User: The target is a LuxR family transcriptional regulator from Herpetosiphon, with this sequence: MSDLTPLELRIVCLIADGKTDRQIAGLLNLKENTVGCYLREIYSKLDVRSRTQLIKRVFDLKLKPEFGGAY
The starting design is a 94-residue minibinder: SEPVPLWAYQLALEFIRLRAIKAMERGGVSKEEIREAVKEIEKIIARKMREGKRVIRRKGKLSKPALMELLRAGRREIDRIVRRLLREARERNQ

The predicted pose of the binder on its target:
Amino acid sequence: MSDLTPLELRIVCLIADGKTDRQIAGLLNLKENTVGCYLREIYSKLDVRSRTQLIKRVFDLKLKPEFGGAY
Amino acid sequence: SEPVPLWAYQLALEFIRLRAIKAMERGGVSKEEIREAVKEIEKIIARKMREGKRVIRRKGKLSKPALMELLRAGRREIDRIVRRLLREARERNQ
Repeated sequence: MSDLTPLELRIVCLIADGKTDRQIAGLLNLKENTVGCYLREIYSKLDVRSRTQLIKRVFDLKLKPEFGGAY
Repeated sequence: SEPVPLWAYQLALEFIRLRAIKAMERGGVSKEEIREAVKEIEKIIARKMREGKRVIRRKGKLSKPALMELLRAGRREIDRIVRRLLREARERNQ
């Protein structure tokens, strides 16, 4: 499993936070199509085939409840 | 039980960062204060990234307890910054 770049990590976090591709593009000052390209690379690196599988993989690690929860 | 891969450790640090930024924005901390706090938060995250990489390189996949403690320690450092700013913002609105 390959390392994610800082930008890829940020995109994964935003997906787990429920952001759409358009919202991610706006937040990162990218084109929506460019976000799609990053997502395809992320899917390859994490050996998943879809946005739904990515979200499940992240939630199965339980990282967001422990480290991403509200104050 | 899966080992903790490097990307999962990195992702946990990014969740910590995002949580801090969202809390400051929602709590009415000024954009300037957020920018200054983020500079300090990024230093903490960079240090925890280096520490976590060393643990993973030395112990490999069997590092989970050590990595979780590093993550919790980093979160505590960042929480102290954020909670102070949230208190100050709340006091300004009283």
Where does it sit on the target?

Advisor: It covers a largely helical surface and the C-terminal tail. Binder helix 1 lays W7, L11 and F15 across a hydrophobic patch that includes target V12, C13, V58, L61 and L63, bordered by the charged R10 and D17. Binder helix 3 meets target E66, F67 and Y71. All structures and outcomes here are model predictions, untested by experiment.

User: Taking the start as the template, meaning the best design so far, what does R17L do?

Advisor: R17L is predicted to be damaging. Binder R17, in helix 1, lies near target R10, so removing a like charge might seem helpful. Yet with leucine the model cannot place the binder reliably, and the contacts do not explain why. R17 stays.

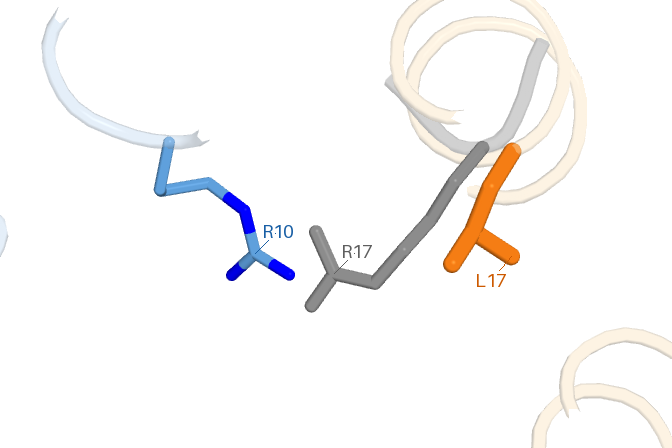
R17L beside target R10, with the old side chain in gray, the new one in orange and the target in blue. Each close-up shows one of several predicted models, with close polar atoms joined by dashes; some don't hold up in repeat predictions, and the text doesn't count them.

User: What about R19L?

Advisor: This variant ranks worse and is dropped. From helix 1, binder R19 rests against target G68, G69 and Y71, hydrogen bonding to the G69 backbone and to Y71. Leucine keeps only the packing on Y71, and binder F15 loses target L63 and K64. A branched hydrophobic side chain may fit this loop poorly.

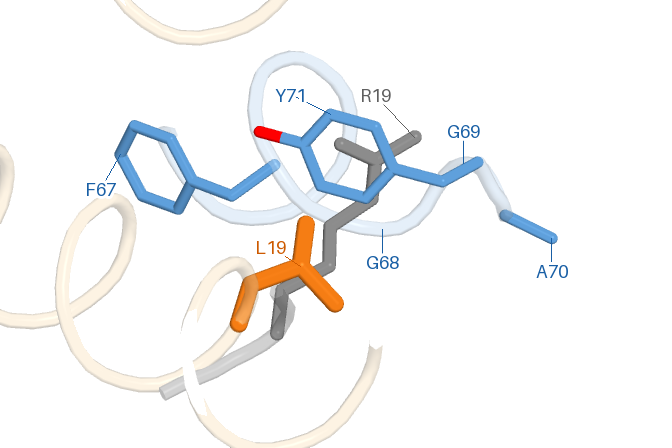
R19L with the target segment from F67 to Y71.

User: And E2V, D79N and R83M together?

Advisor: Predicted binding is weaker, so the template stands. Binder position 2, in a loop, has no lasting contact either way. In helix 3, N79 preserves the aspartate's hydrogen bond to target Y71, while M83 loses the arginine's packing on that ring. That loss may matter, but the substitutions cannot be judged separately.

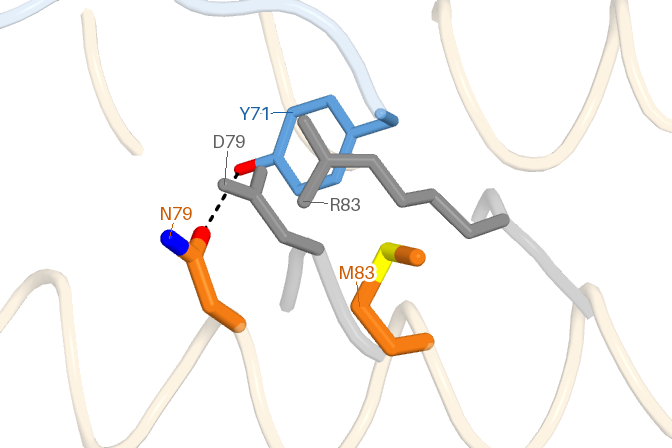
D79N and R83M around target Y71.

User: How does a variant with A12E, E14V and F15M fare?

Advisor: It is far less likely to bind, by the model, and is discarded. In the template's helix 1, A12 touches target L63 and F67, E14 touches target L9 and C13, and F15 spans the hydrophobic patch. The variant has no dependable bound structure. A charge beside nonpolar residues, a lost acid and a lost ring could each contribute.

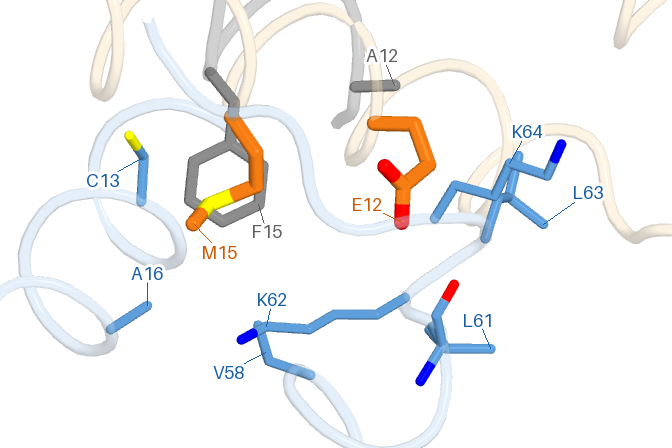
F15M and A12E with target residues including C13, V58 and L63.

User: What happens with K22Q, K64R and R75K?

Advisor: The combination is predicted to be advantageous and becomes the template. In helix 1, Q22 gives up the lysine's salt bridge to target D17 and only grazes it. In helix 3, R64 hydrogen bonds to the backbone of target L61, where lysine has no regular partner, and K75 packs against target F67 in place of a hydrogen bond to the E66 backbone. Binder E42 also gains a salt bridge to target R10. No single substitution can take the credit.

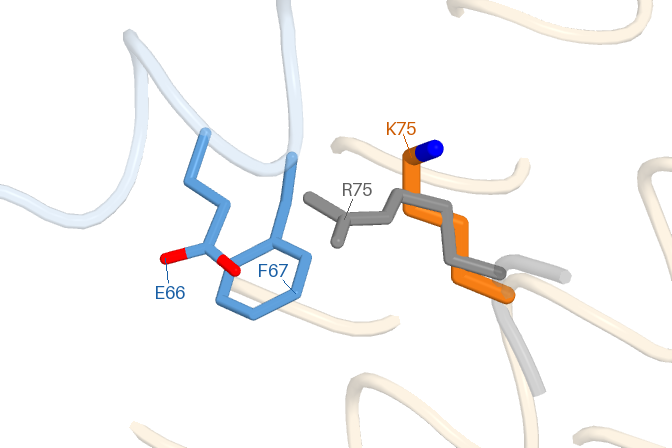
R75K next to target E66 and F67.

User: What does L11M do to this template?

Advisor: It is predicted to destabilize the complex, so L11 remains. Both side chains reach from helix 1 to target V12, C13 and V58, and methionine adds L63. However, binder L18 loses target C13, and binder E42 loses its salt bridge. The longer, more flexible chain may shift how the helix sits.

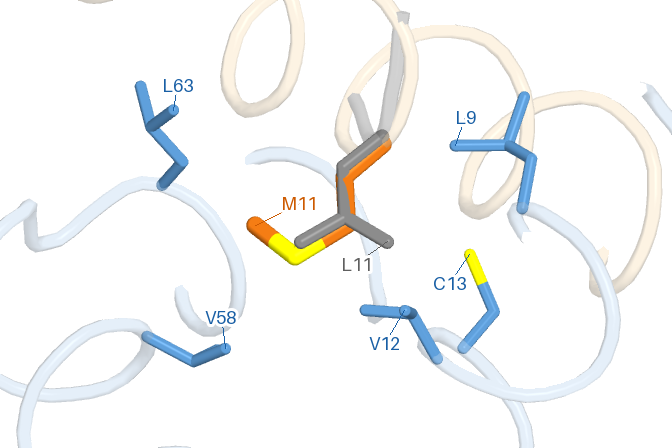
L11M among target L9, V12, C13, V58 and L63.

User: And K75G?

Advisor: It is predicted to be tolerated, ranking about level, and the template keeps K75. Glycine removes this helix 3 position's contact with target F67, while binder L86 picks up target Y71. The lysine's packing seems dispensable or easily offset.

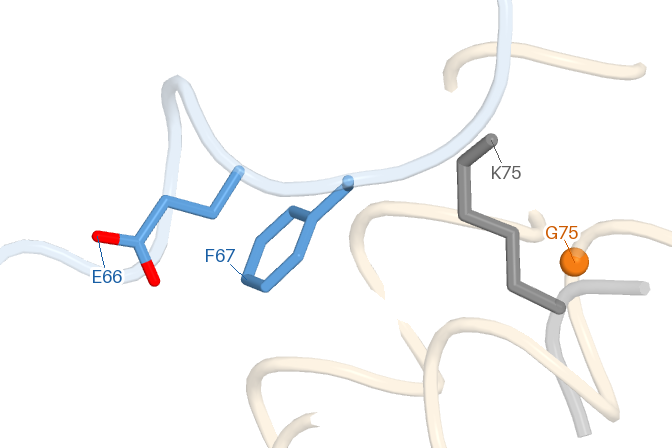
K75G near target E66 and F67.

User: How does F15H compare?

Advisor: It ranks worse and is not kept. Binder F15 contacts target C13, A16, V58, K64, F67 and G68, of which histidine retains only C13. Binder I16 and L71 also lose target F67. A smaller, more polar ring probably fills this hydrophobic space poorly.

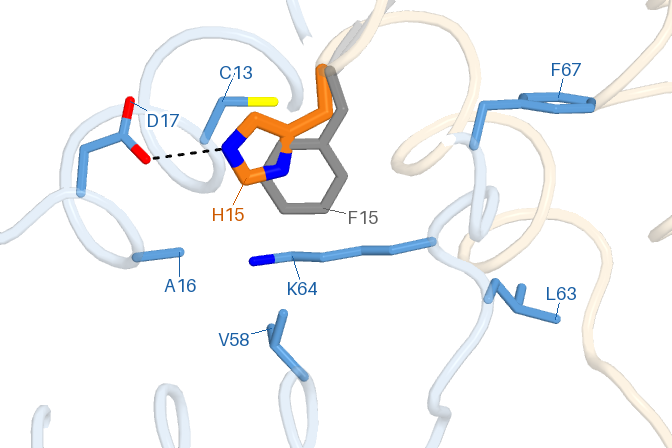
F15H with target residues including C13, A16, V58 and F67.

User: What about combining L11W, I16F and K75L?

Advisor: Predicted binding is weaker, and the template is unchanged. The new side chains keep the old contacts, with W11 adding target K64 and L75 adding target P65. But binder E14 loses both target C13 and the salt bridge to target R10 that it makes in the template. Extra bulk may displace helix 1, though the cause is not isolated.

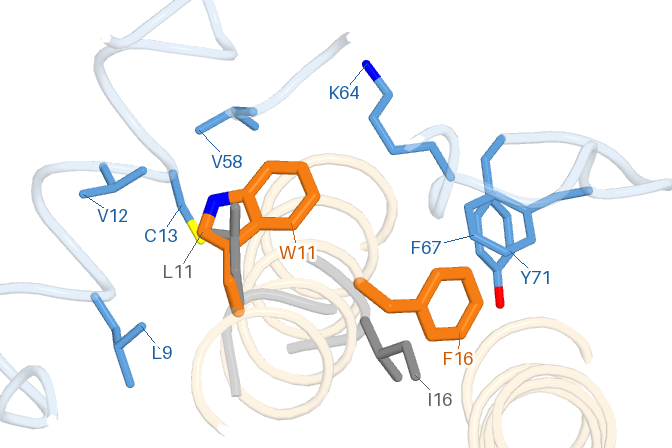
L11W and I16F with target residues including V12, V58, K64 and F67.

User: What is the effect of Q10G?

Advisor: It is predicted to stabilize the complex and is carried forward. Binder Q10, in helix 1, leans on target L9, which glycine hardly reaches. Binder A12 switches from target L63 to F67, and binder F15 loses target V58. The helix may settle differently, but these contacts give no clear reason for the gain.

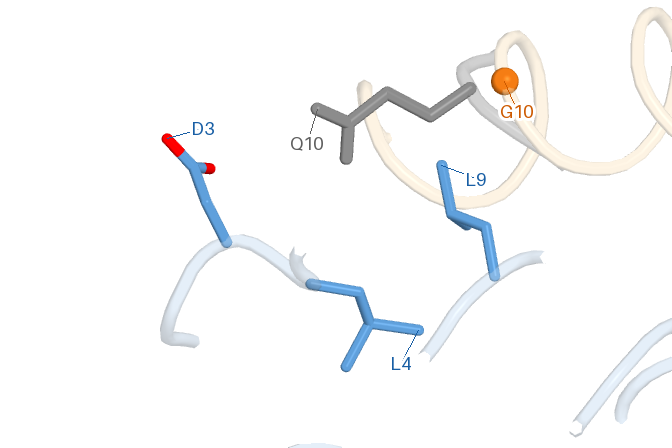
Q10G beside target D3, L4 and L9.

User: And E14K?

Advisor: It is predicted to be severely damaging, so E14 stays. This helix 1 glutamate lies against target L9, R10 and C13 and forms a salt bridge with R10. With lysine, the model finds no convincing binding arrangement. Reversing the charge probably turns attraction to target R10 into repulsion.

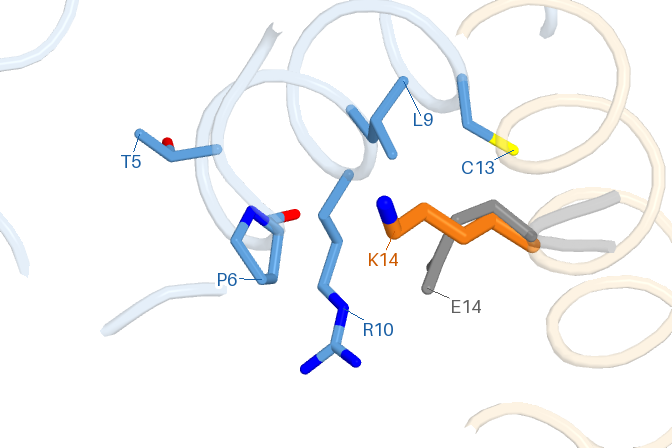
E14K laid onto the template's pose, near target L9, R10 and C13.

User: How does L67M fare?

Advisor: Predicted binding is stronger, and M67 joins the template. Binder L67, in helix 3, has no consistent target contact, whereas methionine reaches target L63. Binder A12 and F15 also gain that leucine, and F15 recovers target V58, although A12 lets go of target F67. The longer side chain plausibly completes a hydrophobic cluster.

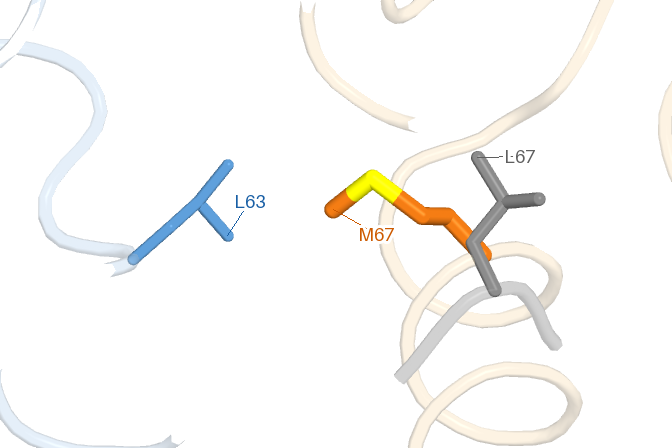
L67M next to target L63.

User: What does R17G do?

Advisor: The variant is less likely to bind, by the model, and is set aside. In this template binder R17 packs against target R10 despite their like charges. Glycine loses that contact, and binder F15 loses target F67. Since leucine also ranks worse here, arginine may offer a useful mix of reach and polarity.

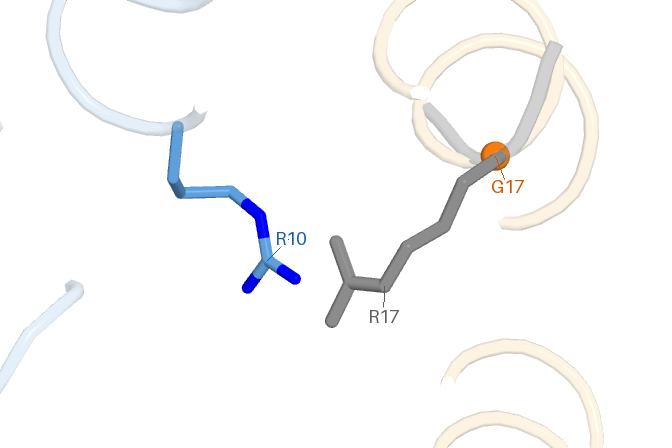
R17G beside target R10.

User: What about F15N?

Advisor: It is predicted to destabilize the complex, and F15 is retained. Asparagine touches target C13 and hydrogen bonds to the backbone of target F67, but gives up the ring's other packing, including target A16, V58 and L63. The polar bond apparently cannot replace that nonpolar surface.

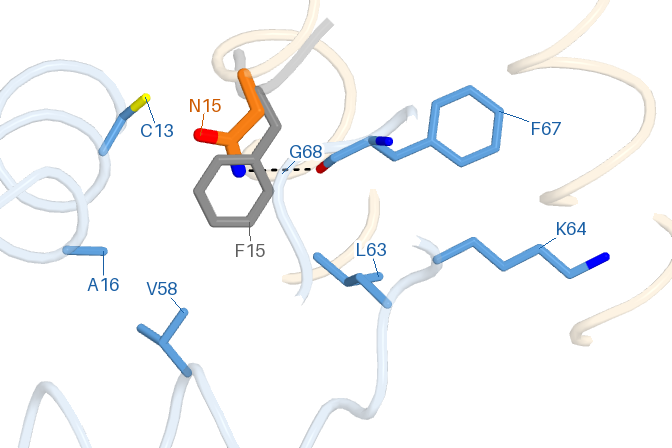
F15N with target residues including C13, V58, L63 and F67.

User: And F15E?

Advisor: It ranks worse too, leaving the template as it is. Of the phenylalanine's partners, glutamate keeps only target K64, and binder A12 loses target L63. As with histidine and asparagine, a polar group seems ill suited to this patch.

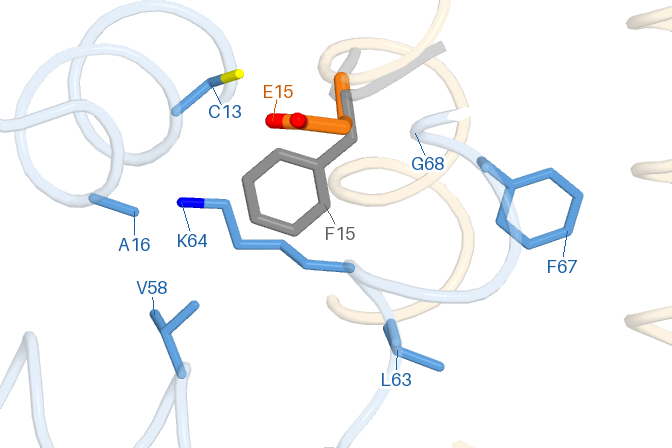
F15E with target residues including C13, L63, K64 and F67.

User: What happens with A12V, E14R and L71Y?

Advisor: Predicted binding is far weaker, and none of them is kept. In the template, A12 touches target L63, E14 pairs with target R10, and L71 in helix 3 touches target F67. The variant's placement is too uncertain to read contacts from. Charge reversal is a likely cause, given E14K, but the other, bulkier side chains may contribute.

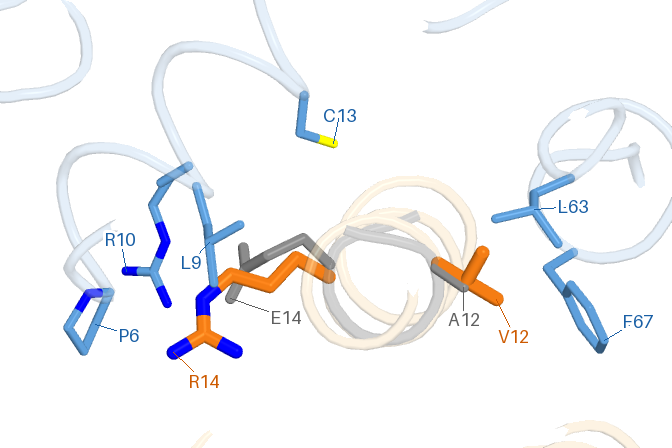
E14R and A12V laid onto the template's pose, with target residues including R10, L63 and F67.

User: How does Q22R compare?

Advisor: It is predicted to be neutral, so Q22 stays. In this template the glutamine hydrogen bonds to target D17. Arginine makes a salt bridge there but also approaches the positive target K19, and binder L18 loses target L14. The gains and losses may cancel.

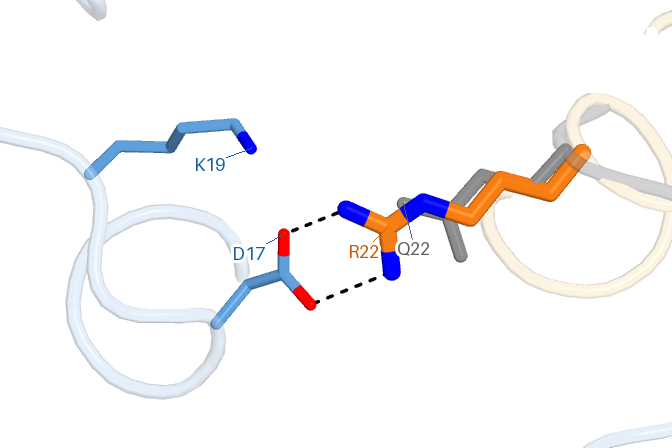
Q22R with target D17 and K19.

User: And R19A?

Advisor: It is predicted to be advantageous and enters the template. Alanine touches only target G68, giving up the arginine's hydrogen bonds to target G69 and Y71, while binder R83 gains packing on Y71. Those bonds thus appear dispensable. A small residue may leave the tail room that leucine does not, although R19L is judged on an earlier template.

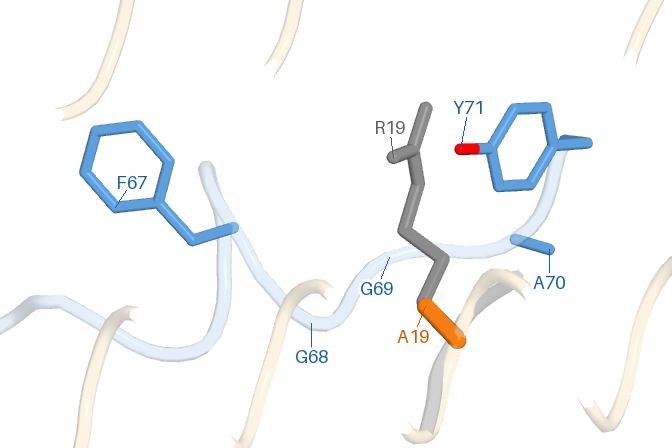
R19A with the target segment from F67 to Y71.

User: Which design is best overall?

Advisor: The one carrying Q10G, R19A, K22Q, K64R, L67M and R75K. It ranks far better than the start, and its interface is predicted with confidence.
Its sequence is: SEPVPLWAYGLALEFIRLAAIQAMERGGVSKEEIREAVKEIEKIIARKMREGKRVIRRKGKLSRPAMMELLRAGKREIDRIVRRLLREARERNQ

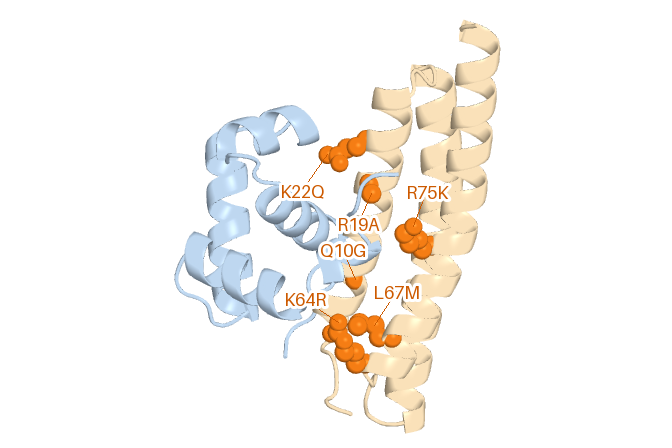
The whole final complex, with the target in pale blue, the binder in pale orange and side chains that differ from the start as orange spheres.

User: What does this target want from a binder?

Advisor: The predictions favor a hydrophobic face on helix 1, with W7 against target L4, L46 and L61, leucine at 11 against target V12, C13 and V58, and phenylalanine at 15 spanning the patch. Beside it, they favor glutamate at 14 and arginine at 17, both facing target R10. Small residues suit binder positions 10 and 19, and either glutamine or arginine at 22 can meet target D17.

On helix 3, the favored design places methionine at 67 against target L63 and arginine at 64 by the target backbone. Binder M68, L71 and R72 surround target F67, and binder D79, V82 and R83 meet target Y71, while position 75 can do without its side chain.

The predictions argue most strongly against a positive charge at binder position 14. They also disfavor polar residues at 15, methionine at 11, leucine or glycine at 17, and leucine at 19.